# Reading an antibody interface with an HMA domain-containing protein

The target is an HMA domain-containing protein from Candidatus Magasanikbacteria: MFTKQFRITNIECHSCVGLSTDVLKDLPGVTDVQIDQKTGAASLTSEHEIPWADIHKALEEVGKTSEEIANT

The starting binder is an antibody Fv: VH: EVQLVESGGGLVQPGGSLRLSCAASGYTFGWYYIHWVRQAPGKGLEWVGYNEPRYDITNYNEKFKGRFTISSDKSKNTAYLQMNSLRAEDTAVYYCSRGYLSIGFFYWGQGTLVTVSS VL: DIQMTQSPSSLSASVGDRVTITCRASQAISDRLAWYQQKPGKAPKLLIYSASNLRTGVPSRFSGSGSGTDFTLTISSLQPEDFATYYCQEAYSLPFTFGQGTKVEIK

A model of the two together, with the target as the first chain:
Amino acid sequence: MFTKQFRITNIECHSCVGLSTDVLKDLPGVTDVQIDQKTGAASLTSEHEIPWADIHKALEEVGKTSEEIANT
Amino acid sequence: EVQLVESGGGLVQPGGSLRLSCAASGYTFGWYYIHWVRQAPGKGLEWVGYNEPRYDITNYNEKFKGRFTISSDKSKNTAYLQMNSLRAEDTAVYYCSRGYLSIGFFYWGQGTLVTVSS
Amino acid sequence: DIQMTQSPSSLSASVGDRVTITCRASQAISDRLAWYQQKPGKAPKLLIYSASNLRTGVPSRFSGSGSGTDFTLTISSLQPEDFATYYCQEAYSLPFTFGQGTKVEIK
């Protein structure tokens, strides 16, 4: 299991969380998505490591901007 | 640029078989679902099924299960629709589409025509 | 299976008219509804996803609303390039189903 941490930078409403969750859960092999509405902090859990570029692009297709968070 | 190009359509006799191809480019093939959707001449749209190319997992509209097989080859960035035991009512334009399961179908190919006629 | 019923099946309108197309689902589908435009000989083109989200690059005269079972596509001021057939599609459960289509013609 792989976990990717990132931030969705234009989360402004309840429907933005739902839309972002839906698009990310539609990536093959994703098993969990968590998004904090207030901060945009997000995590994605998957069976294989999904490249950041593909996560970013999926969010972008539904009008969401995002930044990768490096693990410390 | 995301591109999908269907091929393999043509004229086939009832009871025949045909394999359609959907060549994909401009994105990472394994991270997105490929759907097949058909449209009989002058009619509406009908979902056939999808393939999840990373694991080659498929889901079918039950109407076609047993006669149609959806698959993919990641090494060729290509999805396939194998159609067997074809009938006149299978005459349609067949589209492949890159889309999601809960949102919509964002990219479509141009379609390939399958005609099933004696 | 979910049945999607569009209304009307066809309409005639003039450039500049406000056009409204409705789509009804046979069961509640939340906001999981997409709208497509299709011109003769062309593939469908996604206009609106998740009931009300306008796809990037689609003109702002298109809008969608609704949730549950009743959904509406509105074109606020019809343009010559908007004469086409429009389909709704539920993205809620397999098999995915489409409405029968609404043809918008020049009056």

Numbering is sequential along each chain. Binder residues are marked heavy or light, and all others belong to the target.

The site combines nonpolar helix residues (Leu19, Val23, Ala58, Val62) with acidic ones (Asp22, Asp26, Asp54, Glu61), while loops contribute Pro28 and the stretch from Glu47 to Pro51. Every structure and outcome here comes from a computational model judging predicted interfaces, and none is measured. Each candidate is built from, and compared with, the best design so far, called the parent.

## Heavy R54V and heavy S102G

Is a candidate with heavy R54V and S102G predicted to bind less well than the parent, here the starting design? Yes, weaker binding is predicted, and neither replacement is kept.

In the parent, heavy Arg54 in CDR-H2 lies against His48, and heavy Ser102 in CDR-H3 hydrogen bonds to Asp26. Valine has less reach and glycine has no side chain, but the candidate cannot be placed reliably on the target, so its contacts offer no explanation.

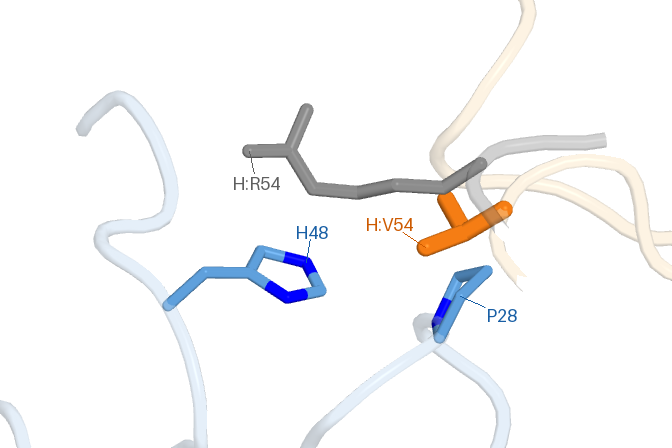
Heavy R54V near Pro28 and His48, with the old side chain gray, the new one orange and target residues blue. In every panel, a dashed line is a polar contact in that particular model; the description keeps to bonds found in a majority of the models.

## Heavy Y33K and heavy Y100F

Would heavy Y33K with Y100F be a gain or a loss for predicted binding? A large gain, and this candidate becomes the parent.

Heavy Tyr33 in CDR-H1 rests on Pro28, whereas lysine forms a salt bridge with Asp26 and hydrogen bonds to its backbone. In CDR-H3, heavy Phe100 keeps tyrosine's contact with Val23 and Asp26, and lies against Glu61 instead of hydrogen bonding to it. Elsewhere, heavy Trp31 gains a hydrogen bond to Asp54, heavy Ile103 reaches Leu19, and heavy Ser102 loses its bonds to Asp26.

A positive charge beside an acid and a nonpolar ring over valine both make chemical sense, but the replacements arrive together, so neither can take the credit alone.

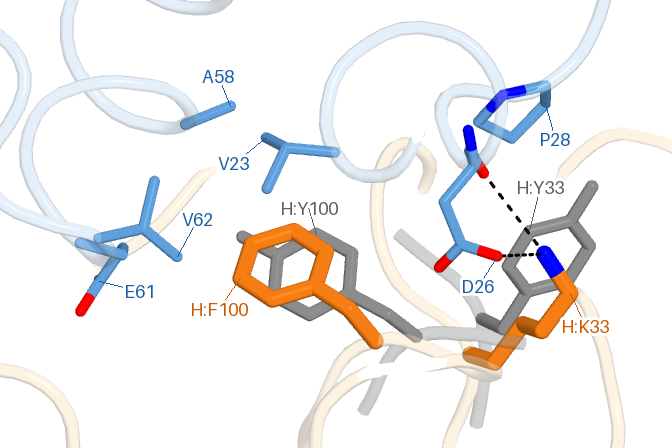
Heavy Y33K and Y100F with Val23, Asp26, Pro28 and Glu61.

## Heavy K33N and heavy F100H

Is a candidate with heavy K33N and F100H expected to bind more tightly than the parent? No, it is predicted to bind far less tightly, and the parent stands.

Heavy Asn33, short and neutral, loses lysine's hold on Asp26 and only grazes Pro28. Heavy His100 still meets Val23 and Asp26, adds Ala58 and hydrogen bonds to Glu61, while heavy Trp31 loses its bond to Asp54. The missing salt bridge and the more polar ring may both contribute.

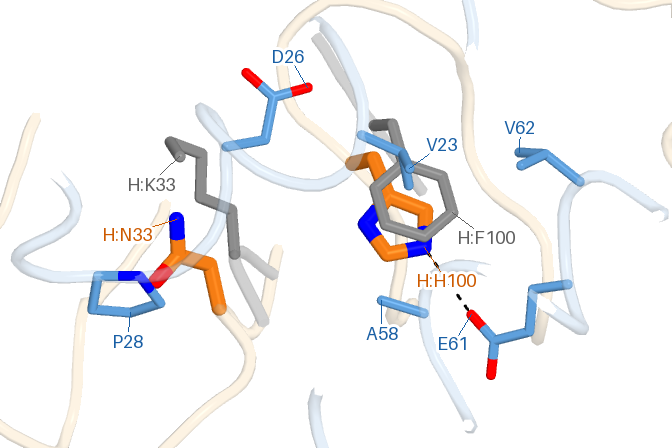
Heavy K33N and F100H with Val23, Asp26, Pro28, Ala58 and Glu61.

## Heavy L101R and light Y49W

How should heavy L101R with light Y49W rank against the parent? Far below it in predicted binding, so both are dropped.

In the parent, heavy Leu101 lies against Asp26. Light Tyr49, a framework residue, touches Leu19 and Val62 and hydrogen bonds to the Val62 backbone. The larger replacements might crowd the interface, but without a trustworthy model of this complex, that remains a guess.

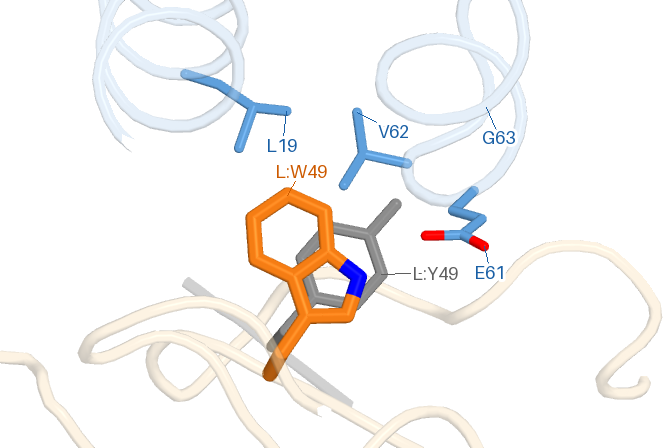
Light Y49W beside Leu19, Glu61, Val62 and Gly63.

## Heavy I103R

Is heavy I103R predicted to weaken binding? Yes, much weaker binding is expected, and isoleucine stays.

Heavy Ile103 in CDR-H3 nestles against Leu19, Val23 and Val62. The candidate has no dependable bound arrangement, but the parent suggests a reason: arginine would bring a long, charged side chain into a nonpolar patch. Nearby acids do not make every position suitable for a positive charge.

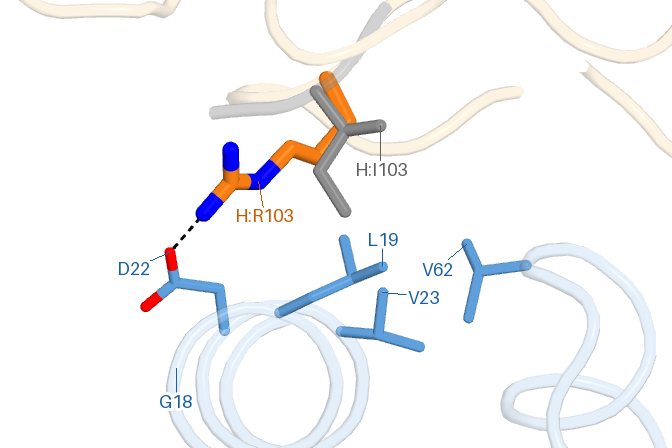
Heavy I103R among Leu19, Asp22, Val23 and Val62.

## Heavy R54Y

Is heavy R54Y a gain or a loss for computed binding? A gain, and it joins heavy Y33K and Y100F in the new parent.

Arginine and tyrosine both contact Pro28 and His48, but heavy Tyr54 adds a hydrogen bond to His48. Aromatic rings sit well against proline and histidine, and tyrosine is less flexible than arginine, so the benefit may come from fit, the new bond or both.

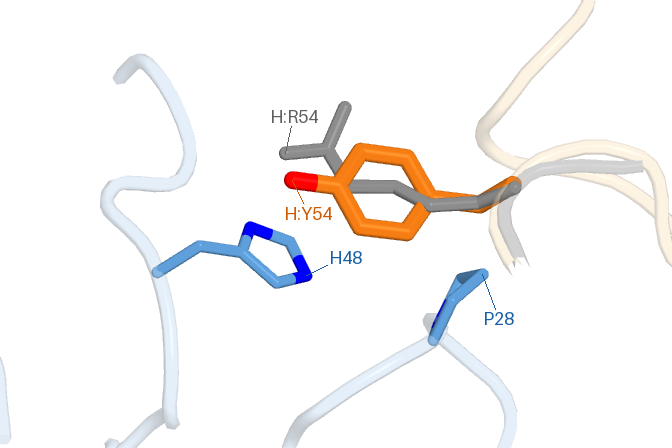
Heavy R54Y beside Pro28 and His48.

## Light S30D

Is the light S30D candidate predicted to bind more tightly than the parent? No, about as tightly in the model, and it is not adopted.

Neither serine nor aspartate at this CDR-L1 position makes lasting contact with the target, so the added charge probably has little to act on.

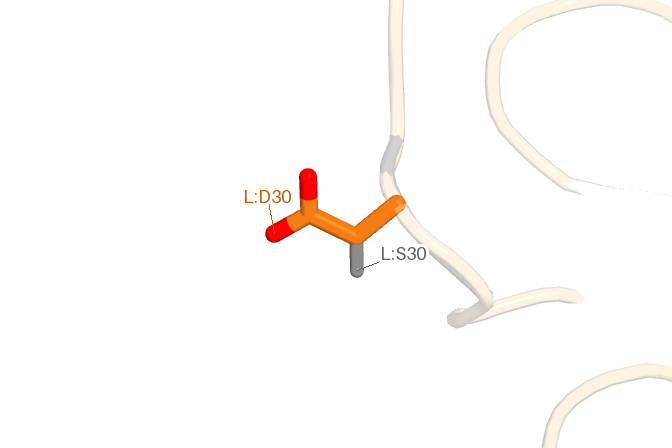
Light S30D, with no target residue close enough to be drawn.

## Heavy F106T

Where should heavy F106T rank against the parent? Below it in predicted binding, so phenylalanine remains.

Heavy Phe106 only brushes Glu61 and Val62, and threonine makes no consistent contact. Its neighbour, heavy Tyr107, loses both its hydrogen bond and its packing with Glu61, although heavy Phe100 picks up Ala58. The ring of heavy Phe106 may matter mainly by holding this part of CDR-H3 in position.

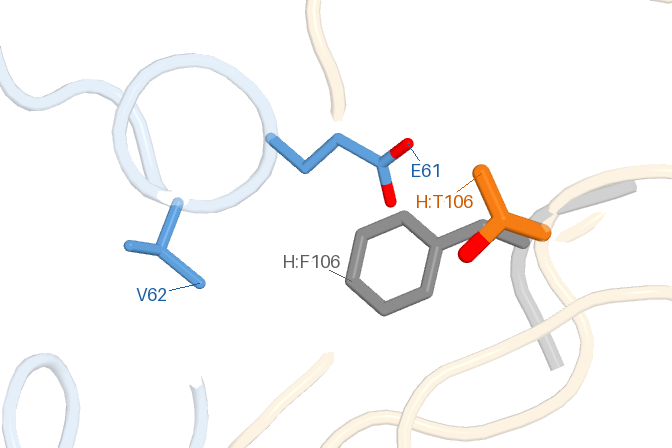
Heavy F106T near Glu61 and Val62.

## Heavy S102R and heavy I103V

Is weaker binding expected from heavy S102R with I103V? No, comparable binding is predicted, and the parent is unchanged.

Heavy Arg102 settles against Asp22, which serine scarcely reaches. Heavy Val103 keeps Leu19 but loses Val23, while heavy Phe100 adds Ala58 and Val62. A smaller nonpolar side chain seems tolerable at heavy position 103, at least in this pairing.

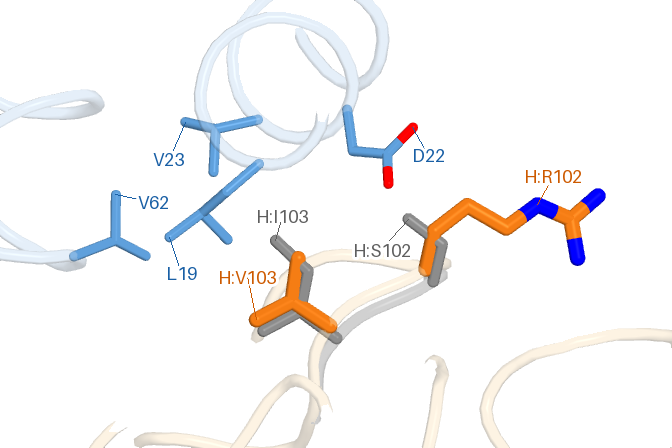
Heavy S102R and I103V with Leu19, Asp22, Val23 and Val62.

## Heavy G30E and heavy S102R

Would heavy G30E with S102R be a gain or a loss? Neither, by prediction, and neither is carried forward.

Heavy position 30 only skims Pro28, whether glycine or glutamate, and heavy Arg102 again meets Asp22. Heavy Tyr54 loses its hydrogen bond to His48 without an evident net cost, which suggests that this bond is not all that tyrosine offers.

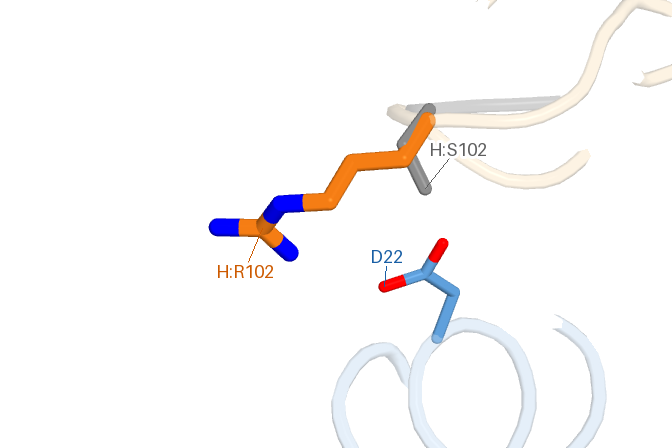
Heavy S102R next to Asp22.

## Heavy S102R

Is heavy S102R alone predicted to make binding tighter? No, computed binding is about the same, so serine stays.

Arginine turns a glancing touch on Asp22 into fuller contact, but no salt bridge appears. The extra contact may be too exposed to solvent to repay the cost of restraining a flexible side chain.

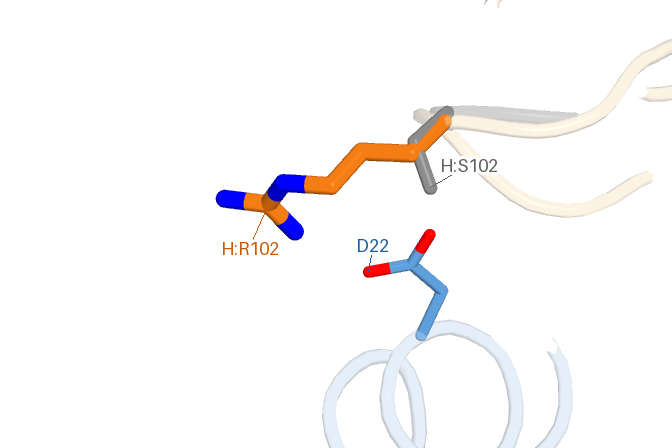
Heavy S102R alongside Asp22.

## Heavy Y32G

How should heavy Y32G be ranked against the parent? Below it in modelled binding, and it is set aside.

Heavy Tyr32 in CDR-H1 lightly touches Asp54, Lys57 and Ala58. Glycine gives up those contacts, and heavy Leu101, in another loop, no longer lies against Asp26. Removing the ring and freeing the backbone may loosen the support between the loops.

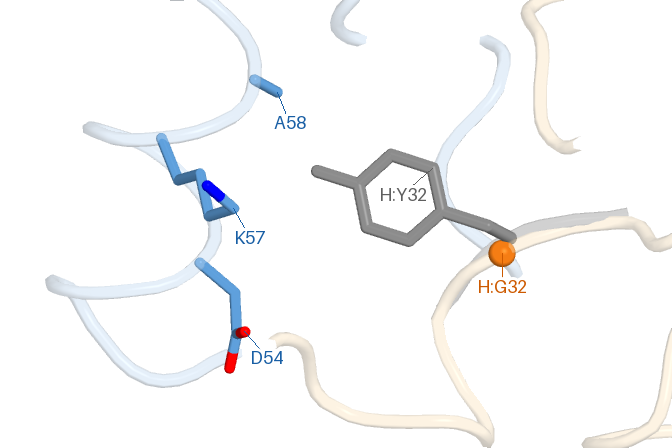
Heavy Y32G near Asp54, Lys57 and Ala58.

## Heavy I57E

Is the heavy I57E candidate predicted to bind less well than the parent? No, similar binding is expected, and the parent is retained.

The chemical change is substantial, from nonpolar to acidic, but neither side chain at this CDR-H2 position steadily engages the target, which probably explains the indifference.

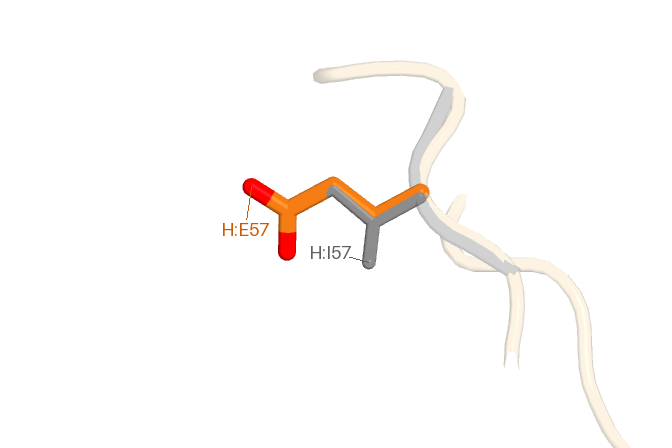
Heavy I57E, with no target residue near enough to appear.

## Heavy Y54V

Would heavy Y54V be a gain or a loss for predicted binding? A loss, so tyrosine is kept.

Valine still touches Pro28 but gives up both the packing and the hydrogen bond with His48. Heavy Phe100 gains Ala58, apparently without compensating. This position seems to need a side chain long enough to span Pro28 and His48.

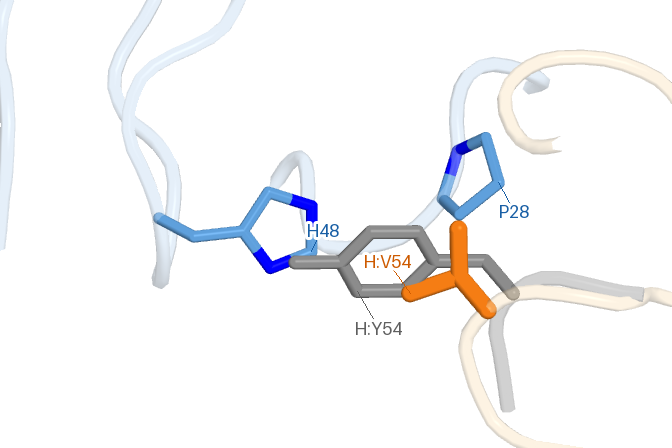
Heavy Y54V beside Pro28 and His48.

## Heavy Y54N and heavy F106L

Is a candidate with heavy Y54N and F106L expected to bind more tightly than the parent? No, far less tightly by prediction, and it is discarded.

Heavy Asn54 holds neither Pro28 nor His48. Heavy Leu106 makes fuller contact with Glu61 than phenylalanine does, yet heavy Phe100 loses Glu61, heavy Ile103 loses Leu19, and heavy Trp31 loses its bond to Asp54. With new contacts appearing elsewhere in CDR-H1, this suggests a shifted interface, though each replacement's share is unknown.

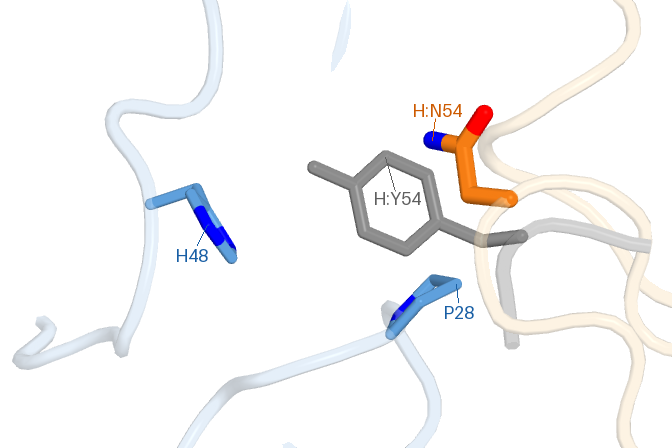
Heavy Y54N near Pro28 and His48.

## Heavy S102R and light Y49G

Where does heavy S102R with light Y49G rank? About level with the parent in predicted binding, so the parent stays.

Light Gly49 loses tyrosine's contacts with Leu19 and Val62. Heavy Ile103 also loses Val23, and heavy Tyr54 its bond to His48. In return, light Asn53 reaches Leu19 and heavy Arg102 meets Asp22. These may compensate, but the contacts do not fully explain why losing a whole ring costs so little.

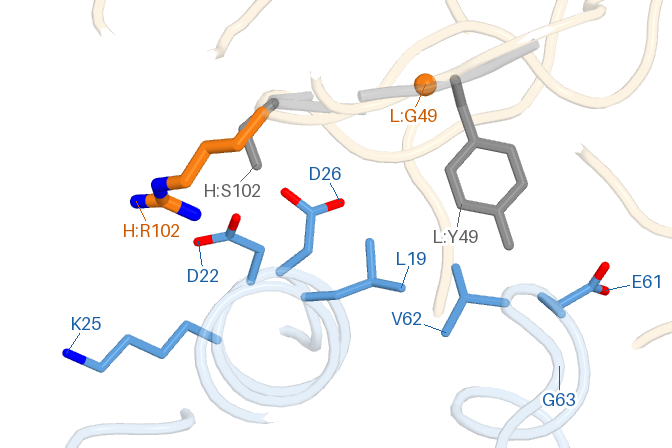
Light Y49G and heavy S102R with Leu19, Asp22, Asp26 and Val62.

## Light Y49F

Is weaker binding expected from light Y49F? No, comparable binding is predicted, and tyrosine remains.

Phenylalanine preserves the contact with Leu19 and Val62 but has no hydroxyl to bond with the Val62 backbone. Heavy Phe100 also gains contact with Val62. The hydrogen bond appears dispensable.

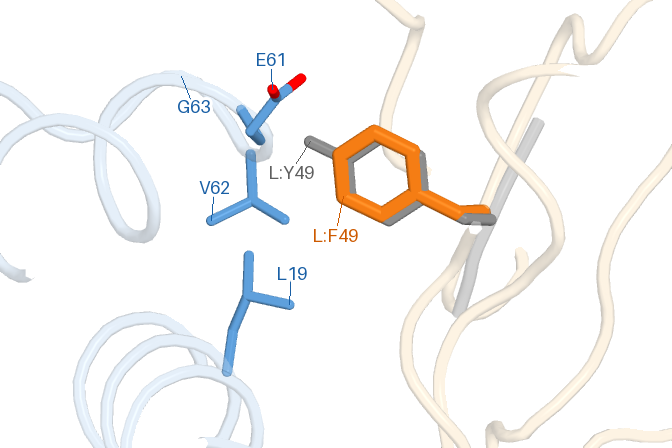
Light Y49F beside Leu19, Glu61, Val62 and Gly63.

## Heavy F106R and light D31N

Would heavy F106R with light D31N be a gain or a loss? A predicted loss, and neither is kept.

Heavy Arg106 lies against Glu61 and hydrogen bonds to its backbone, engaging it more than phenylalanine does. However, heavy Tyr107 loses its bond to Glu61, and heavy Ile103 loses Leu19. Light position 31 makes no steady contact before or after, so disturbance of CDR-H3 is the likelier cause, though the pair does not isolate it.

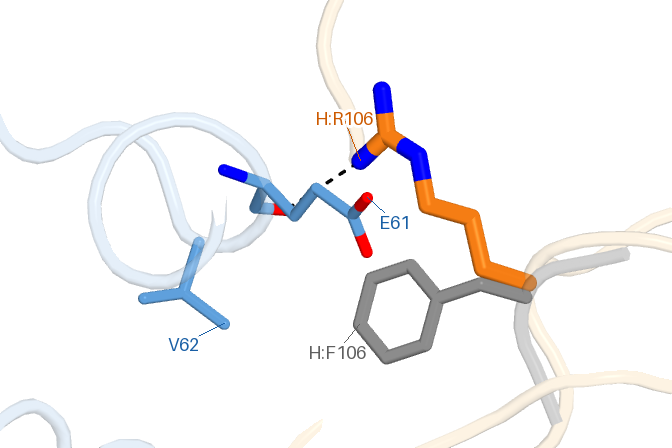
Heavy F106R near Glu61 and Val62.

## The resulting design

The best design carries heavy Y33K, R54Y and Y100F. It is predicted to bind far better than the starting design, and its interface is modelled with confidence.

Its sequence is: VH: EVQLVESGGGLVQPGGSLRLSCAASGYTFGWYKIHWVRQAPGKGLEWVGYNEPYYDITNYNEKFKGRFTISSDKSKNTAYLQMNSLRAEDTAVYYCSRGFLSIGFFYWGQGTLVTVSS VL: DIQMTQSPSSLSASVGDRVTITCRASQAISDRLAWYQQKPGKAPKLLIYSASNLRTGVPSRFSGSGSGTDFTLTISSLQPEDFATYYCQEAYSLPFTFGQGTKVEIK

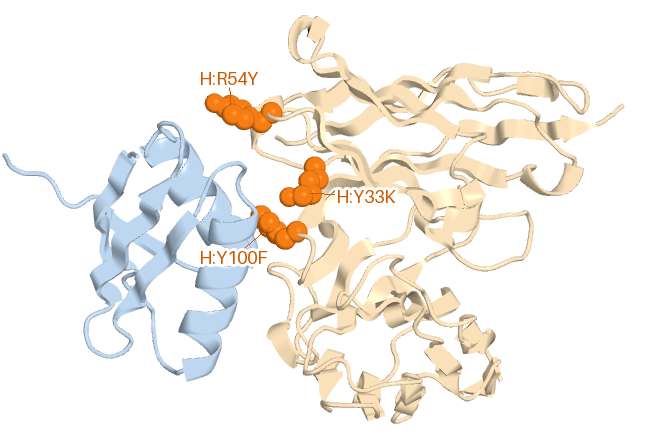
The whole final complex, with the target pale blue, the binder pale orange and the side chains of heavy Y33K, R54Y and Y100F as orange spheres.

## What does this target want from a binder?

The predictions favor heavy Lys33 paired with Asp26, together with a nonpolar ring at heavy position 100 across Val23, Asp26 and Glu61. They also favor tyrosine at heavy position 54, spanning Pro28 and His48, and a nonpolar side chain at heavy position 103 against Leu19.

Around these, the model places heavy Trp31 across Pro28, His48, Ile50, Pro51 and Asp54, heavy Arg98 and heavy Tyr107 at Glu61, and light Arg32 at Asp22. No replacement tests their importance.

The predictions argue against arginine at heavy position 103, short side chains at heavy position 54, and the pairings of heavy K33N with F100H and heavy L101R with light Y49W. They favor keeping heavy Tyr32 and heavy Phe106, whose rings make little direct contact but may support neighbours that do. Arginine at heavy position 102, or an acid added away from the interface, brings no predicted benefit.